We start with a small helical binder of 68 residues, set against a bacterial glyoxalase whose sequence here may be one domain of the full protein. Every structure and every verdict on binding below comes from computation; nobody has measured any of it.

The target, MRIGFVRVFVSDFKKSIEFYTRTLGMELDYTDGCYWAQFKSGDDVSLAIESCEPARMEEGSKLVGRFVGVTLLVEDISKTYTQLCDKQVEFTGPPEKQSWGGTLAHFKDPSGNVLTIMESKS

The starting design, GELERKIEEAAREVYPKDAAIAINYYLNAVEDSPESRAFLERAFRESDDPKEIFDAYLEWRRARPGYR

Backbone model:
């Protein structure tokens, strides 16, 4: 058993594709209409965005606009933070060093999902 | 256009708590897929019940190749 996908549910698929590709710079790997897109990574694990089918949602948007637990590794977090702020990406705060040593910042996608960037210098 | 307006109105009625998500779902579908557009155009012509229209669309979509 291995991890294949991390699924992020989105409320506006077309707007989300533009965000993950053009704004975040992720490379598109495969799409299925306006329902699914997966992005290339250096690993077997792929990030995917998925439209939430209205009739499948119990109590509506419980899957959309969440802290999704996705951490994207970047070489220079201060540079990345500045570049994404210049592209109007909403961060919950600037990069901050944690007690365990990592440096993190959290941002929102167009659907209100919260993702994380973490510095990983080579 | 007229189909998009009908979708927005109907989605607010059928999915009052999730209208924005539902609107985006169906609008993206008709923009991306001529088949989805044709289905919903016909369904709105032939039915006065928005819930019936959307339930029929989702059943039709689930039967198509590549559904997840």
């Amino acid at each position: 058993m291995r991890i294949g996908f991390v699924r992020v549910f989105v409320s506006d698929f077309k707007k989300s594709i533009e965000f993950y590709t053009r704004t975040l710079g992720m490379e598109l790997d495969y799409t299925d209409g306006c329902y699914w897109a997966q992005f290339k990574s250096g690993d077997d694990v792929s990030l995917a965005i998925e439209s939430c089918e209205p009739a499948r949602m119990e109590e509506g948007s419980k899957l959309v606009g969440r802290f999704v637990g996705v951490t994207l590794l970047v070489e220079d977090i201060s540079k990345t933070y500045t570049q994404l702020c210049d592209k109007q990406v909403e961060f919950t705060g600037p990069p901050e060093k944690q007690s365990w040593g990592g440096t993190l910042a959290h941002f929102k996608d167009p659907s209100g999902n919260v993702l994380t960037i973490m510095e990983s210098k080579s | 256009g007229e189909l998009e307006r009908k979708i927005e109105e109907a989605a607010r009625e059928v999915y009052p708590k999730d209208a924005a998500i539902a609107i985006n779902y169906y609008l993206n579908a008709v923009e991306d897929s001529p088949e989805s557009r044709a289905f919903l155009e016909r369904a709105f012509r032939e039915s006065d019940d928005p819930k019936e229209i959307f339930d029929a669309y989702l059943e039709w979509r689930r039967a198509r190749p590549g559904y997840r």

How does this design sit? Its second helix does most of the work. The binder's I21, Y25 and Y26 lie against a stretch of the target running from S51 to M57, with I21 also reaching S11 and V64. Further along that helix, N24 hydrogen-bonds to the backbone of S11, and E31 pairs its negative charge with K14. The loop before the helix adds Y15 against P54, D18 against M57, and a salt bridge from K17 to E59. On the far side, helix 4 brings Y57 and R61 to the target's Y35, R61 also pairs with the target's D32, and the chain's last residue, R68, rests on W36.

At each step below, cover the answer and make your own guess first.

Step 1: position 25

The edit is Y to L at position 25, in the middle of helix 2. The tyrosine lies against the target's Y35, S51, C52, E53 and P54. Is the leucine variant predicted to be the better binder here?

No, it is predicted to be worse, so Y25 stays. The model no longer settles on one placement for the binder, which leaves no new contacts to read. A likely reason is that leucine is smaller than tyrosine and lacks its aromatic ring, so it covers less of this broad patch.

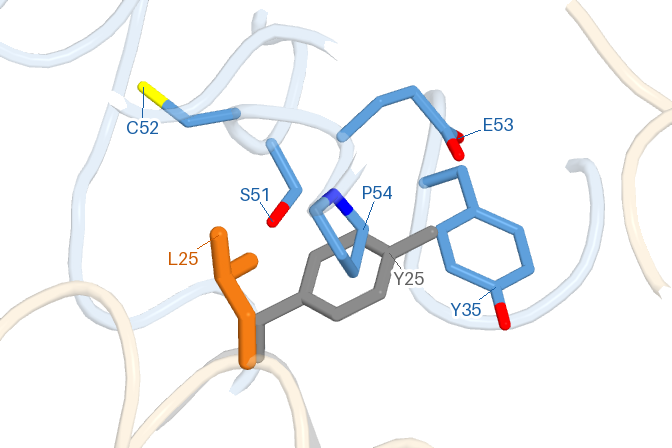
Y to L at position 25, with the old side chain in gray, the new one in orange and the target's Y35, S51, C52, E53 and P54 in blue. Dashes in these pictures mark polar contacts in a single prediction; the text counts only contacts that most of the models share.

Step 2: position 68

The edit is R to L at position 68, the last residue of the chain. The arginine rests on the target's W36. What's the verdict on swapping it for leucine?

Neutral: predicted binding is about unchanged, and the best design so far stays as it was. The leucine still lies against W36. Presumably the greasy part of either side chain can cover that ring, and the arginine's charge has no partner here to lose.

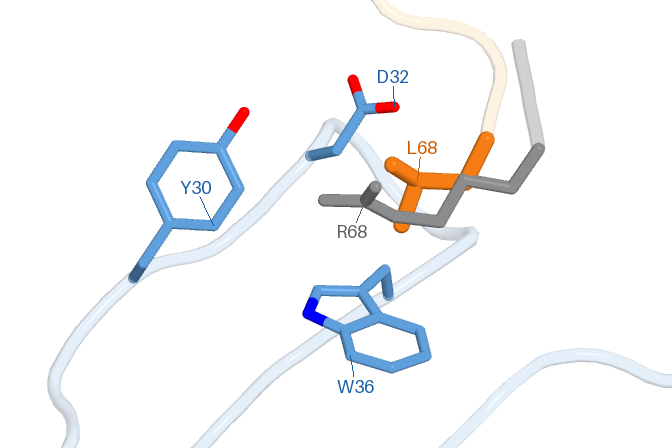
R to L at position 68, drawn with the target's Y30, D32 and W36.

Step 3: position 36

The edit is S to K at position 36, in helix 3. The serine only grazes the target's Y35. Relative to the best design so far, would lysine be expected to raise or lower binding?

Lower it, most likely, so S36 is kept. The binder is no longer placed with confidence. So slight a contact with Y35 does not explain the loss, and the cause stays open.

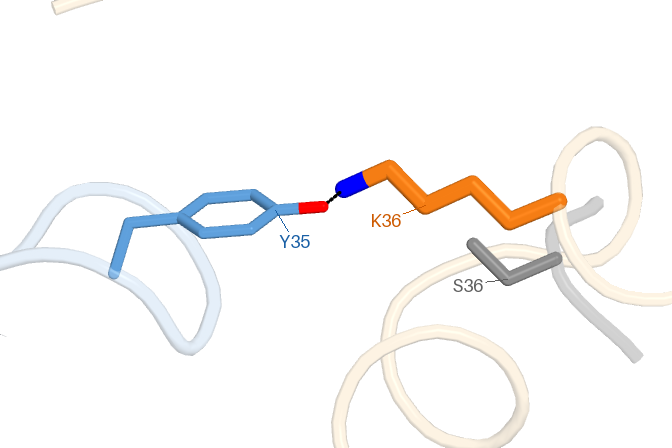
S to K at position 36, drawn with the target's Y35.

Step 4: positions 21, 26 and 62

Three edits come together: I to V at position 21, Y to L at position 26 and R to L at position 62. I21 lies against the target's S11, M57 and V64, Y26 covers P54, and R62 on helix 4 just brushes E53. Pick the right word for this variant's predicted binding: stronger or weaker?

Weaker, and none of the three is carried forward. There is again no dependable placement to inspect. All three side chains shrink, so a thinner interface is a fair guess, but the step cannot say which edit matters most.

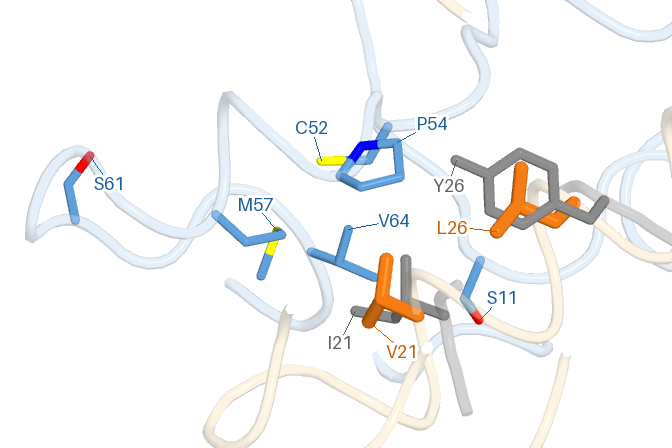
I to V at position 21 and Y to L at position 26, drawn with the target's S11, C52, P54, M57, S61 and V64.

Step 5: positions 15, 32, 61 and 68

Four edits come together: Y to R at position 15, D to E at position 32, R to S at position 61 and R to Y at position 68. Y15 sits on the target's P54, and the binder's D32 lies by G33 and C34. R61 pairs with the target's D32 and also meets Y35, while R68 rests on W36. How does this set look for binding?

Poor: predicted binding deteriorates, and the best design so far is unchanged. The new side chains cannot be placed with confidence. Serine at 61 has no charge to offer the target's D32, which may contribute, though the four edits cannot be told apart.

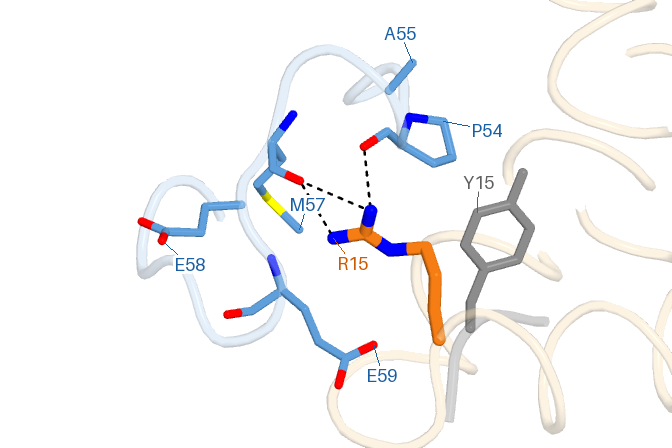
Y to R at position 15, drawn with the target's P54, A55, M57, E58 and E59.

Step 6: positions 18, 21, 58 and 68

Four edits come together: D to Y at position 18, I to Y at position 21, L to D at position 58 and R to K at position 68. D18 touches the target's M57, and I21 touches S11, M57 and V64. L58 lies against E53 and A55, and R68 against W36. What is the predicted effect on the binder's affinity for the target?

Affinity is predicted to increase, and all four edits are carried forward. Y18 now covers M57 and E58 and hydrogen-bonds to the backbone of M57. Y21 covers S11, C52, P54 and M57 and hydrogen-bonds to the backbone of C52. The tyrosines probably help by pairing an aromatic surface with a polar hydroxyl. D58 is harder to account for, since it sits near E53, which is also negative. K68 only grazes W36. No single edit can claim the gain.

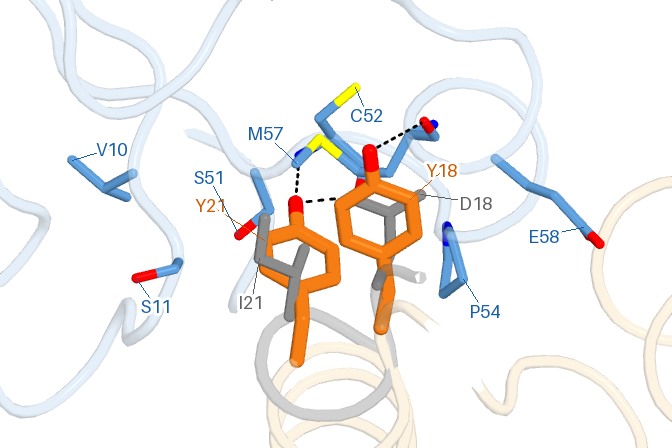
I to Y at position 21 and D to Y at position 18, drawn with the target's V10, S11, S51, C52, P54, M57 and E58.

Step 7: position 28

The edit is N to Q at position 28, on helix 2. The asparagine lies against the target's K14 and C34. Is the glutamine variant predicted to be the better binder?

Yes, it is predicted to be better, and Q28 joins the best design so far. It keeps both contacts and adds hydrogen bonds to D12 and to the backbone of K14. Glutamine carries the same amide group on a longer side chain, which likely gives it the extra reach. Nearby, K17 now pairs with E58, and Y18 hydrogen-bonds to S61.

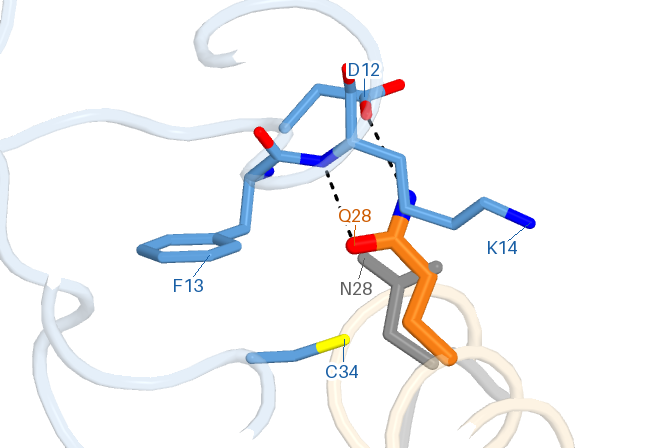
N to Q at position 28, drawn with the target's D12, F13, K14 and C34.

Step 8: positions 18, 21, 25 and 28

Four edits come together: Y to D at position 18, Y to D at position 21, Y to F at position 25 and Q to E at position 28. Y18 covers the target's M57, E58 and S61, and Y21 covers S11, C52, P54 and M57. Y25 lies over Y35, S51, E53 and P54, and Q28 hydrogen-bonds to D12 and the backbone of K14. What's the verdict?

Unfavourable, with far weaker binding predicted; all four are dropped. D18 keeps M57 but now sits near E58, and E28 sits near D12, so negative charge faces negative charge at both places. That is a likely part of the problem. D21 keeps only S11 and M57, while F25 loses Y35 and picks up C52. The separate shares cannot be sorted out.

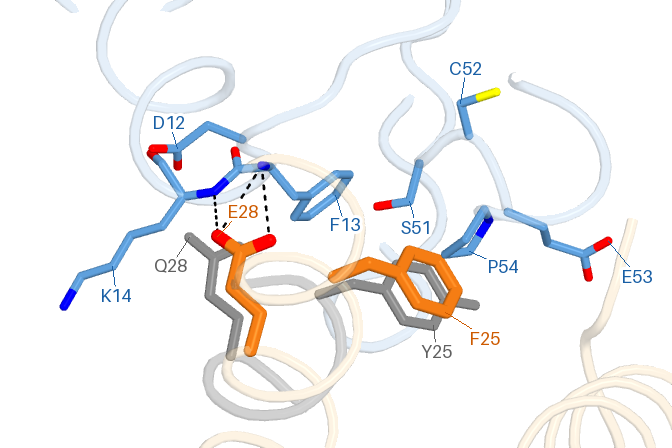
Y to F at position 25 and Q to E at position 28, drawn with the target's D12, F13, K14, S51, C52, E53 and P54.

Step 9: positions 32, 40 and 67

Three edits come together: D to S at position 32, L to F at position 40 and Y to A at position 67. The binder's D32 lies against the target's C34, L40 has no lasting contact with the target, and Y67 only skims the target's D32 and E53. Would this set be expected to raise or lower binding?

Raise it by a large margin, according to the prediction, and all three are carried forward. The new side chains themselves do little: S32 grazes C34, F40 still makes no lasting contact, and A67 just reaches the target's D32. The visible gains are next door, where R64 forms a salt bridge with the target's D32 and K68 lies against that same residue, with a hydrogen bond from its backbone. Those opposite charges may help, but the contacts do not fully explain so large a change or show which edit drives it.

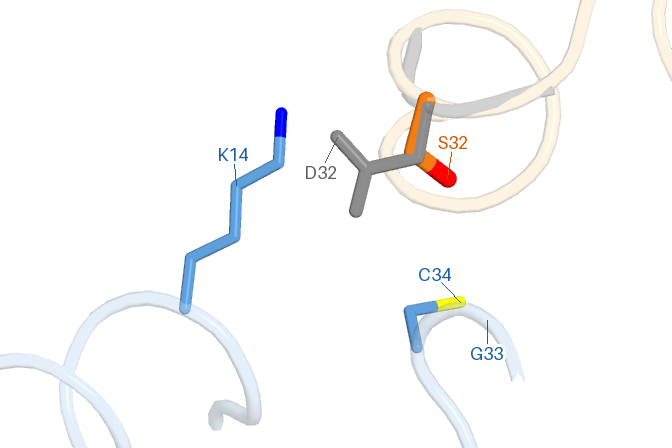
D to S at position 32, drawn with the target's K14, G33 and C34.

Step 10: position 57

The edit is Y to P at position 57, in helix 4. The tyrosine hydrogen-bonds to the target's Y35. Stronger or weaker predicted binding?

Weaker, by a wide margin, so Y57 stays. P57 has no lasting contact with the target. Proline has no hydroxyl to replace the lost hydrogen bond, which is a likely reason. The loop shifts too: K17 loses its salt bridge with E58, and Y18 loses S61.

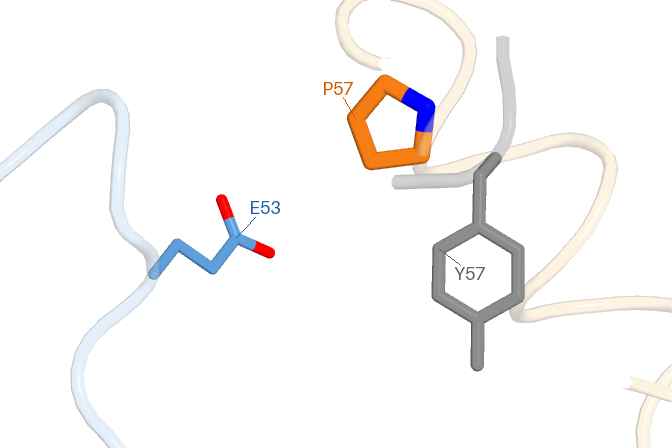
Y to P at position 57, with the old binder laid onto the new pose and the target's E53 drawn.

Step 11: positions 18, 58 and 61

Three edits come together: Y to P at position 18, D to L at position 58 and R to H at position 61. Y18 covers the target's M57, E58 and S61 and hydrogen-bonds to S61. D58 lies against E53, and R61 touches Y35 and pairs with E53. How does this set look for binding?

Poor: binding is predicted to be far weaker, and nothing is carried forward. P18 only skims P54, M57 and E58. L58 still touches E53, and H61 keeps Y35 but loses the salt bridge. The small, ring-locked proline probably cannot stand in for tyrosine, although the other two edits may share the blame.

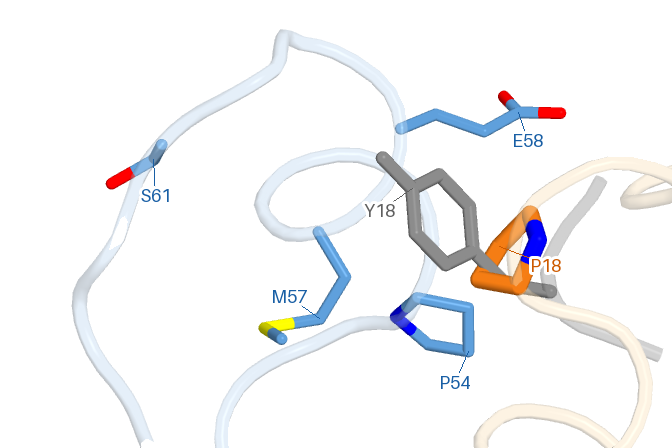
Y to P at position 18, drawn with the target's P54, M57, E58 and S61.

Step 12: positions 18, 21 and 26

Three edits come together: Y to I at position 18, Y to F at position 21 and Y to F at position 26. Y18 covers M57, E58 and S61 of the target, with a hydrogen bond to S61. Y21 covers S11, C52, P54 and M57 and bonds to the backbone of C52, and Y26 lies on P54. What is the predicted effect on affinity?

Affinity is predicted to fall sharply, and the three tyrosines stay. F21 and F26 keep the same neighbours, and I18 holds M57 and E58 and adds P54. What disappears is the hydrogen bonding at 18 and 21. The shared feature is a lost hydroxyl, which suggests that greasy contact alone is not enough here.

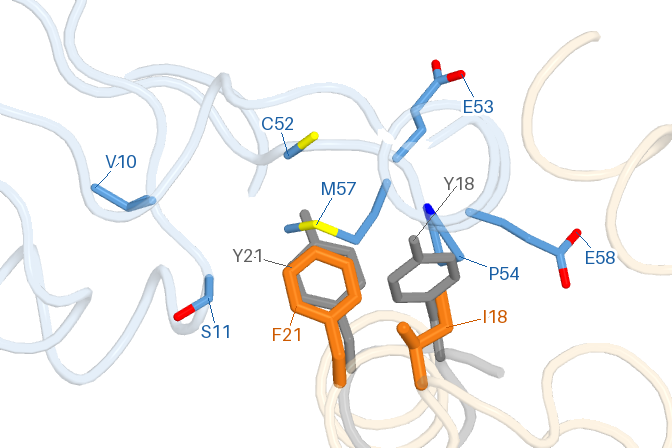
Y to F at position 21 and Y to I at position 18, drawn with the target's V10, S11, C52, E53, P54, M57 and E58.

Step 13: positions 15, 21, 31 and 62

Four edits come together: Y to W at position 15, Y to P at position 21, E to A at position 31 and R to A at position 62. Y15 lies on the target's P54 and A55, and Y21 has its contacts around C52. E31 pairs with K14, and R62 pairs with E53. Is this variant predicted to be the better binder?

No, it is predicted to be far worse, and the best design so far is untouched. The binder has no reliable placement. Two of the edits replace a charged partner with alanine, which has no charge, so lost salt bridges are a plausible factor among four.

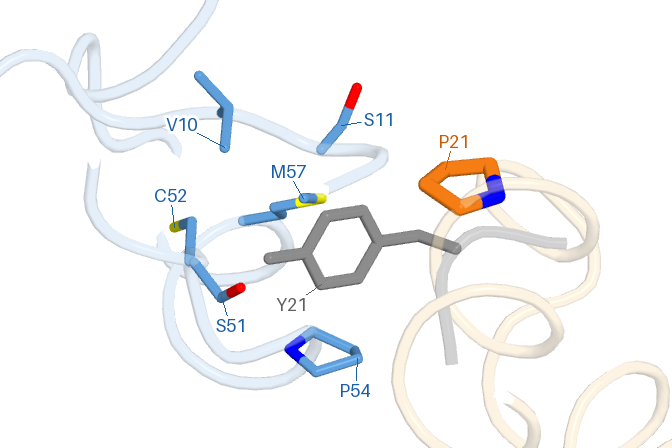
Y to P at position 21, drawn with the target's V10, S11, S51, C52, P54 and M57.

Step 14: position 18

The edit is Y to I at position 18, this time on its own. The tyrosine covers the target's M57, E58 and S61 and hydrogen-bonds to S61. What's the verdict?

Unfavourable, with far weaker binding predicted, so Y18 stays. The isoleucine still lies against M57 and E58 and gains P54, but S61 is lost, and so is K17's salt bridge with E58. Isoleucine is nonpolar and cannot replace the tyrosine's hydrogen bond, the likeliest reason. Here the loss belongs to a single edit.

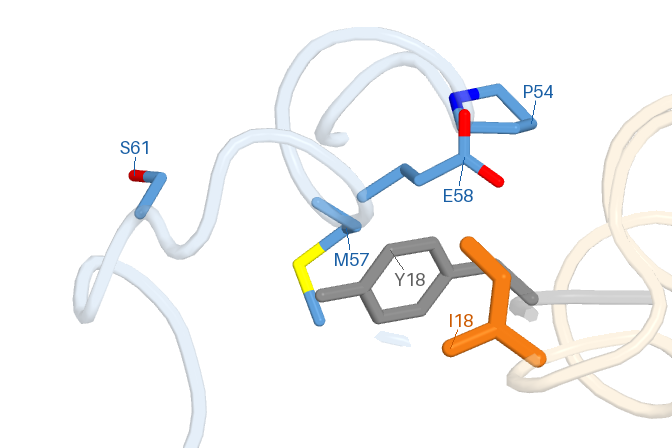
Y to I at position 18, drawn with the target's P54, M57, E58 and S61.

Step 15: positions 26, 58, 67 and 68

Four edits come together: Y to F at position 26, D to I at position 58, A to R at position 67 and K to R at position 68. Y26 lies on the target's P54, D58 touches E53, and A67 grazes the target's D32. K68 covers Y30, D32 and W36, with a backbone hydrogen bond to D32. Would this set be expected to raise or lower binding?

Lower it, most likely, and by a lot; none is kept. F26 and I58 hold their old contacts, but R67 has no lasting one, and R68 keeps only Y30. R64 also loses its salt bridge with the target's D32. The weakened hold on that acidic residue is a reasonable suspect.

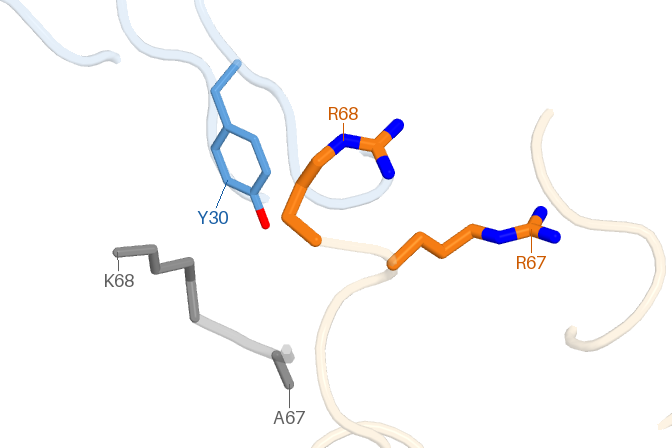
K to R at position 68 and A to R at position 67, with the old binder laid onto the new pose and the target's Y30 drawn.

Step 16: positions 21, 25 and 64

Three edits come together: Y to W at position 21, Y to R at position 25 and R to L at position 64. Y21 covers the target's S11, C52, P54 and M57 and bonds to the backbone of C52. Y25 covers Y35, S51, E53 and P54, and R64 pairs with the target's D32. Stronger or weaker predicted binding?

Weaker, by a large margin, and the best design so far stands. W21 keeps every contact of the tyrosine and adds V64. R25 still meets Y35, E53 and P54 and hydrogen-bonds to S51. L64 only grazes W36, and being uncharged it cannot pair with D32, a likely contributor. The step does not isolate it.

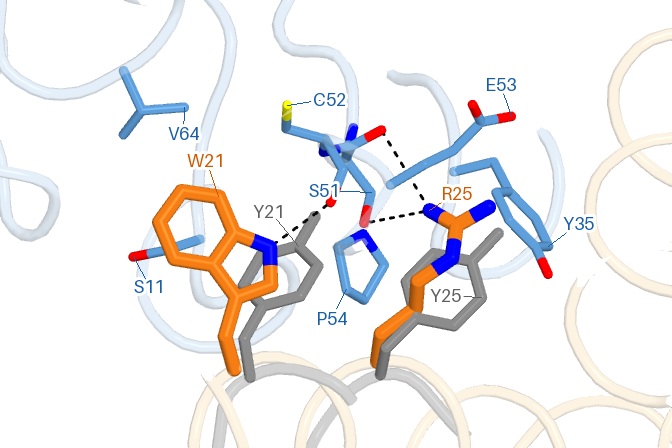
Y to W at position 21 and Y to R at position 25, drawn with the target's S11, Y35, S51, C52, E53, P54 and V64.

Step 17: position 17

The edit is K to A at position 17, in the loop before helix 2. The lysine forms a salt bridge with the target's E58. How does alanine look for binding?

Poor: predicted binding drops far below the best design so far, so K17 stays. A17 has no lasting contact with the target, and its neighbour Y18 loses S61 as well. Alanine has no charge to offer E58, which is the natural explanation.

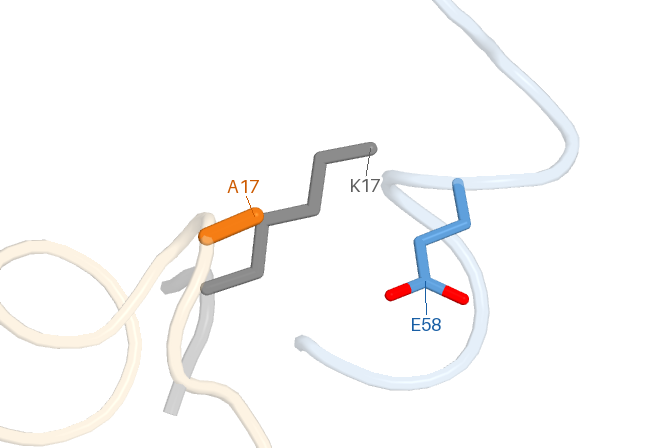
K to A at position 17, drawn with the target's E58.

Step 18: positions 15, 21 and 26

Three edits come together: Y to H at position 15, Y to R at position 21 and Y to H at position 26. Y15 lies on the target's P54 and A55, Y21 covers S11, C52, P54 and M57, and Y26 lies on P54. What is the predicted effect on affinity?

Affinity is predicted to decrease greatly, and all three tyrosines are retained. No trustworthy placement emerges. Each replacement is more polar than tyrosine, which may suit this patch around P54 poorly, though no one position can be singled out.

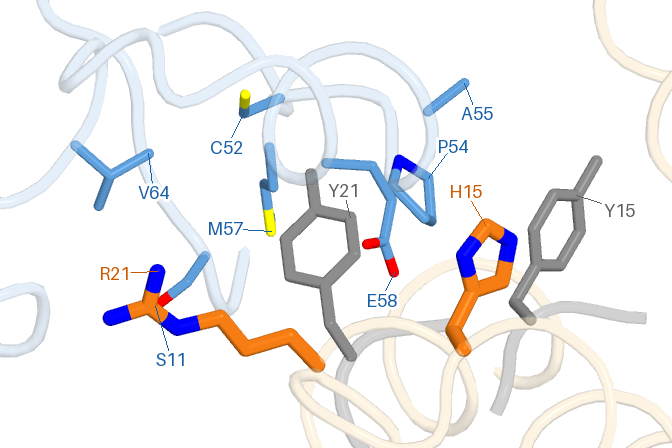
Y to R at position 21 and Y to H at position 15, drawn with the target's S11, C52, P54, A55, M57, E58 and V64.

Step 19: positions 18, 26 and 57

Three edits come together: Y to K at position 18, Y to F at position 26 and Y to W at position 57. Y18 covers the target's M57, E58 and S61, with a hydrogen bond to S61. Y26 lies on P54, and Y57 hydrogen-bonds to Y35. Is this variant predicted to be the better binder?

No, it is predicted to be far worse, and nothing changes in the best design so far. K18 keeps M57 and E58 but not S61. F26 keeps P54, and W57 lies against Y35 without the hydrogen bond. Lost hydroxyls at 18 and 57 are a likely factor, but the edits are not separated.

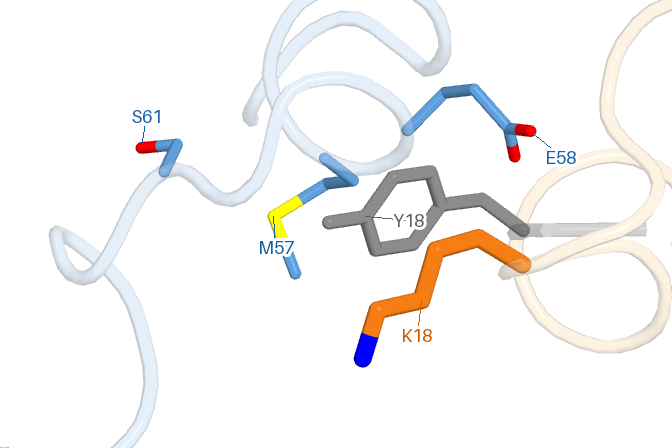
Y to K at position 18, drawn with the target's M57, E58 and S61.

Where the steps end

The best design overall is the one reached at step 9. It differs from the start by D to Y at 18, I to Y at 21, N to Q at 28, D to S at 32, L to F at 40, L to D at 58, Y to A at 67 and R to K at 68, and it is predicted to bind far better than the start.

The final design, GELERKIEEAAREVYPKYAAYAINYYLQAVESSPESRAFFERAFRESDDPKEIFDAYDEWRRARPGAK

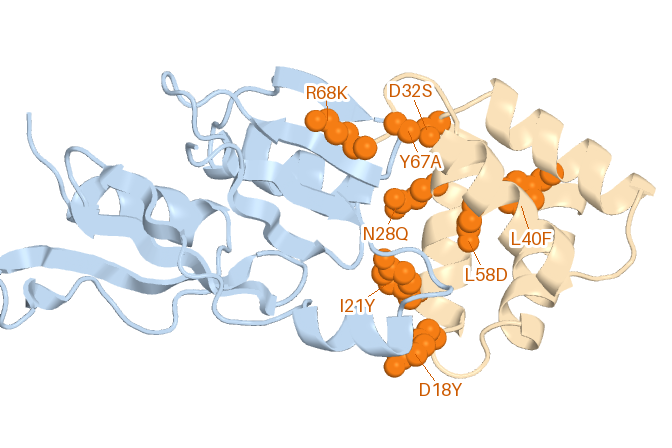
The whole final complex, with the target in pale blue, the binder in pale orange and the side chains that differ from the start as orange spheres.

What this target wants from a binder

The predictions favor tyrosines over the target's stretch from S51 to S61. The clearest case is position 18, where isoleucine alone costs a great deal and aspartate, proline and lysine all appear in losing sets. The side chain there should cover M57 and E58 and also hydrogen-bond to S61. Position 25 wants tyrosine rather than leucine, also shown by a single edit. Position 21 seems to want tyrosine too, and Y26 has not been bettered, but every test at those two came with other edits.

Charge needs a partner. K17 facing E58 matters on its own evidence. R64 facing the target's D32, E31 facing K14, and R61 and R62 facing E53 look worth keeping, with less certainty, because they were only changed in company. Near D12, a long, neutral amide such as Q28 is favored; the one set that put glutamate there did far worse.

On helix 4, keep the tyrosine at 57 for its hydrogen bond to Y35, and avoid proline there. The end of the chain is more forgiving: leucine in place of the original R68 made no real difference, although that was tested before the later edits.

Some lessons stay open. D58 sits in the best design beside an acidic residue, and S36 resists lysine, yet the contacts explain neither. The large gain at step 9 belongs to three edits together. Trying those one at a time would teach the most next.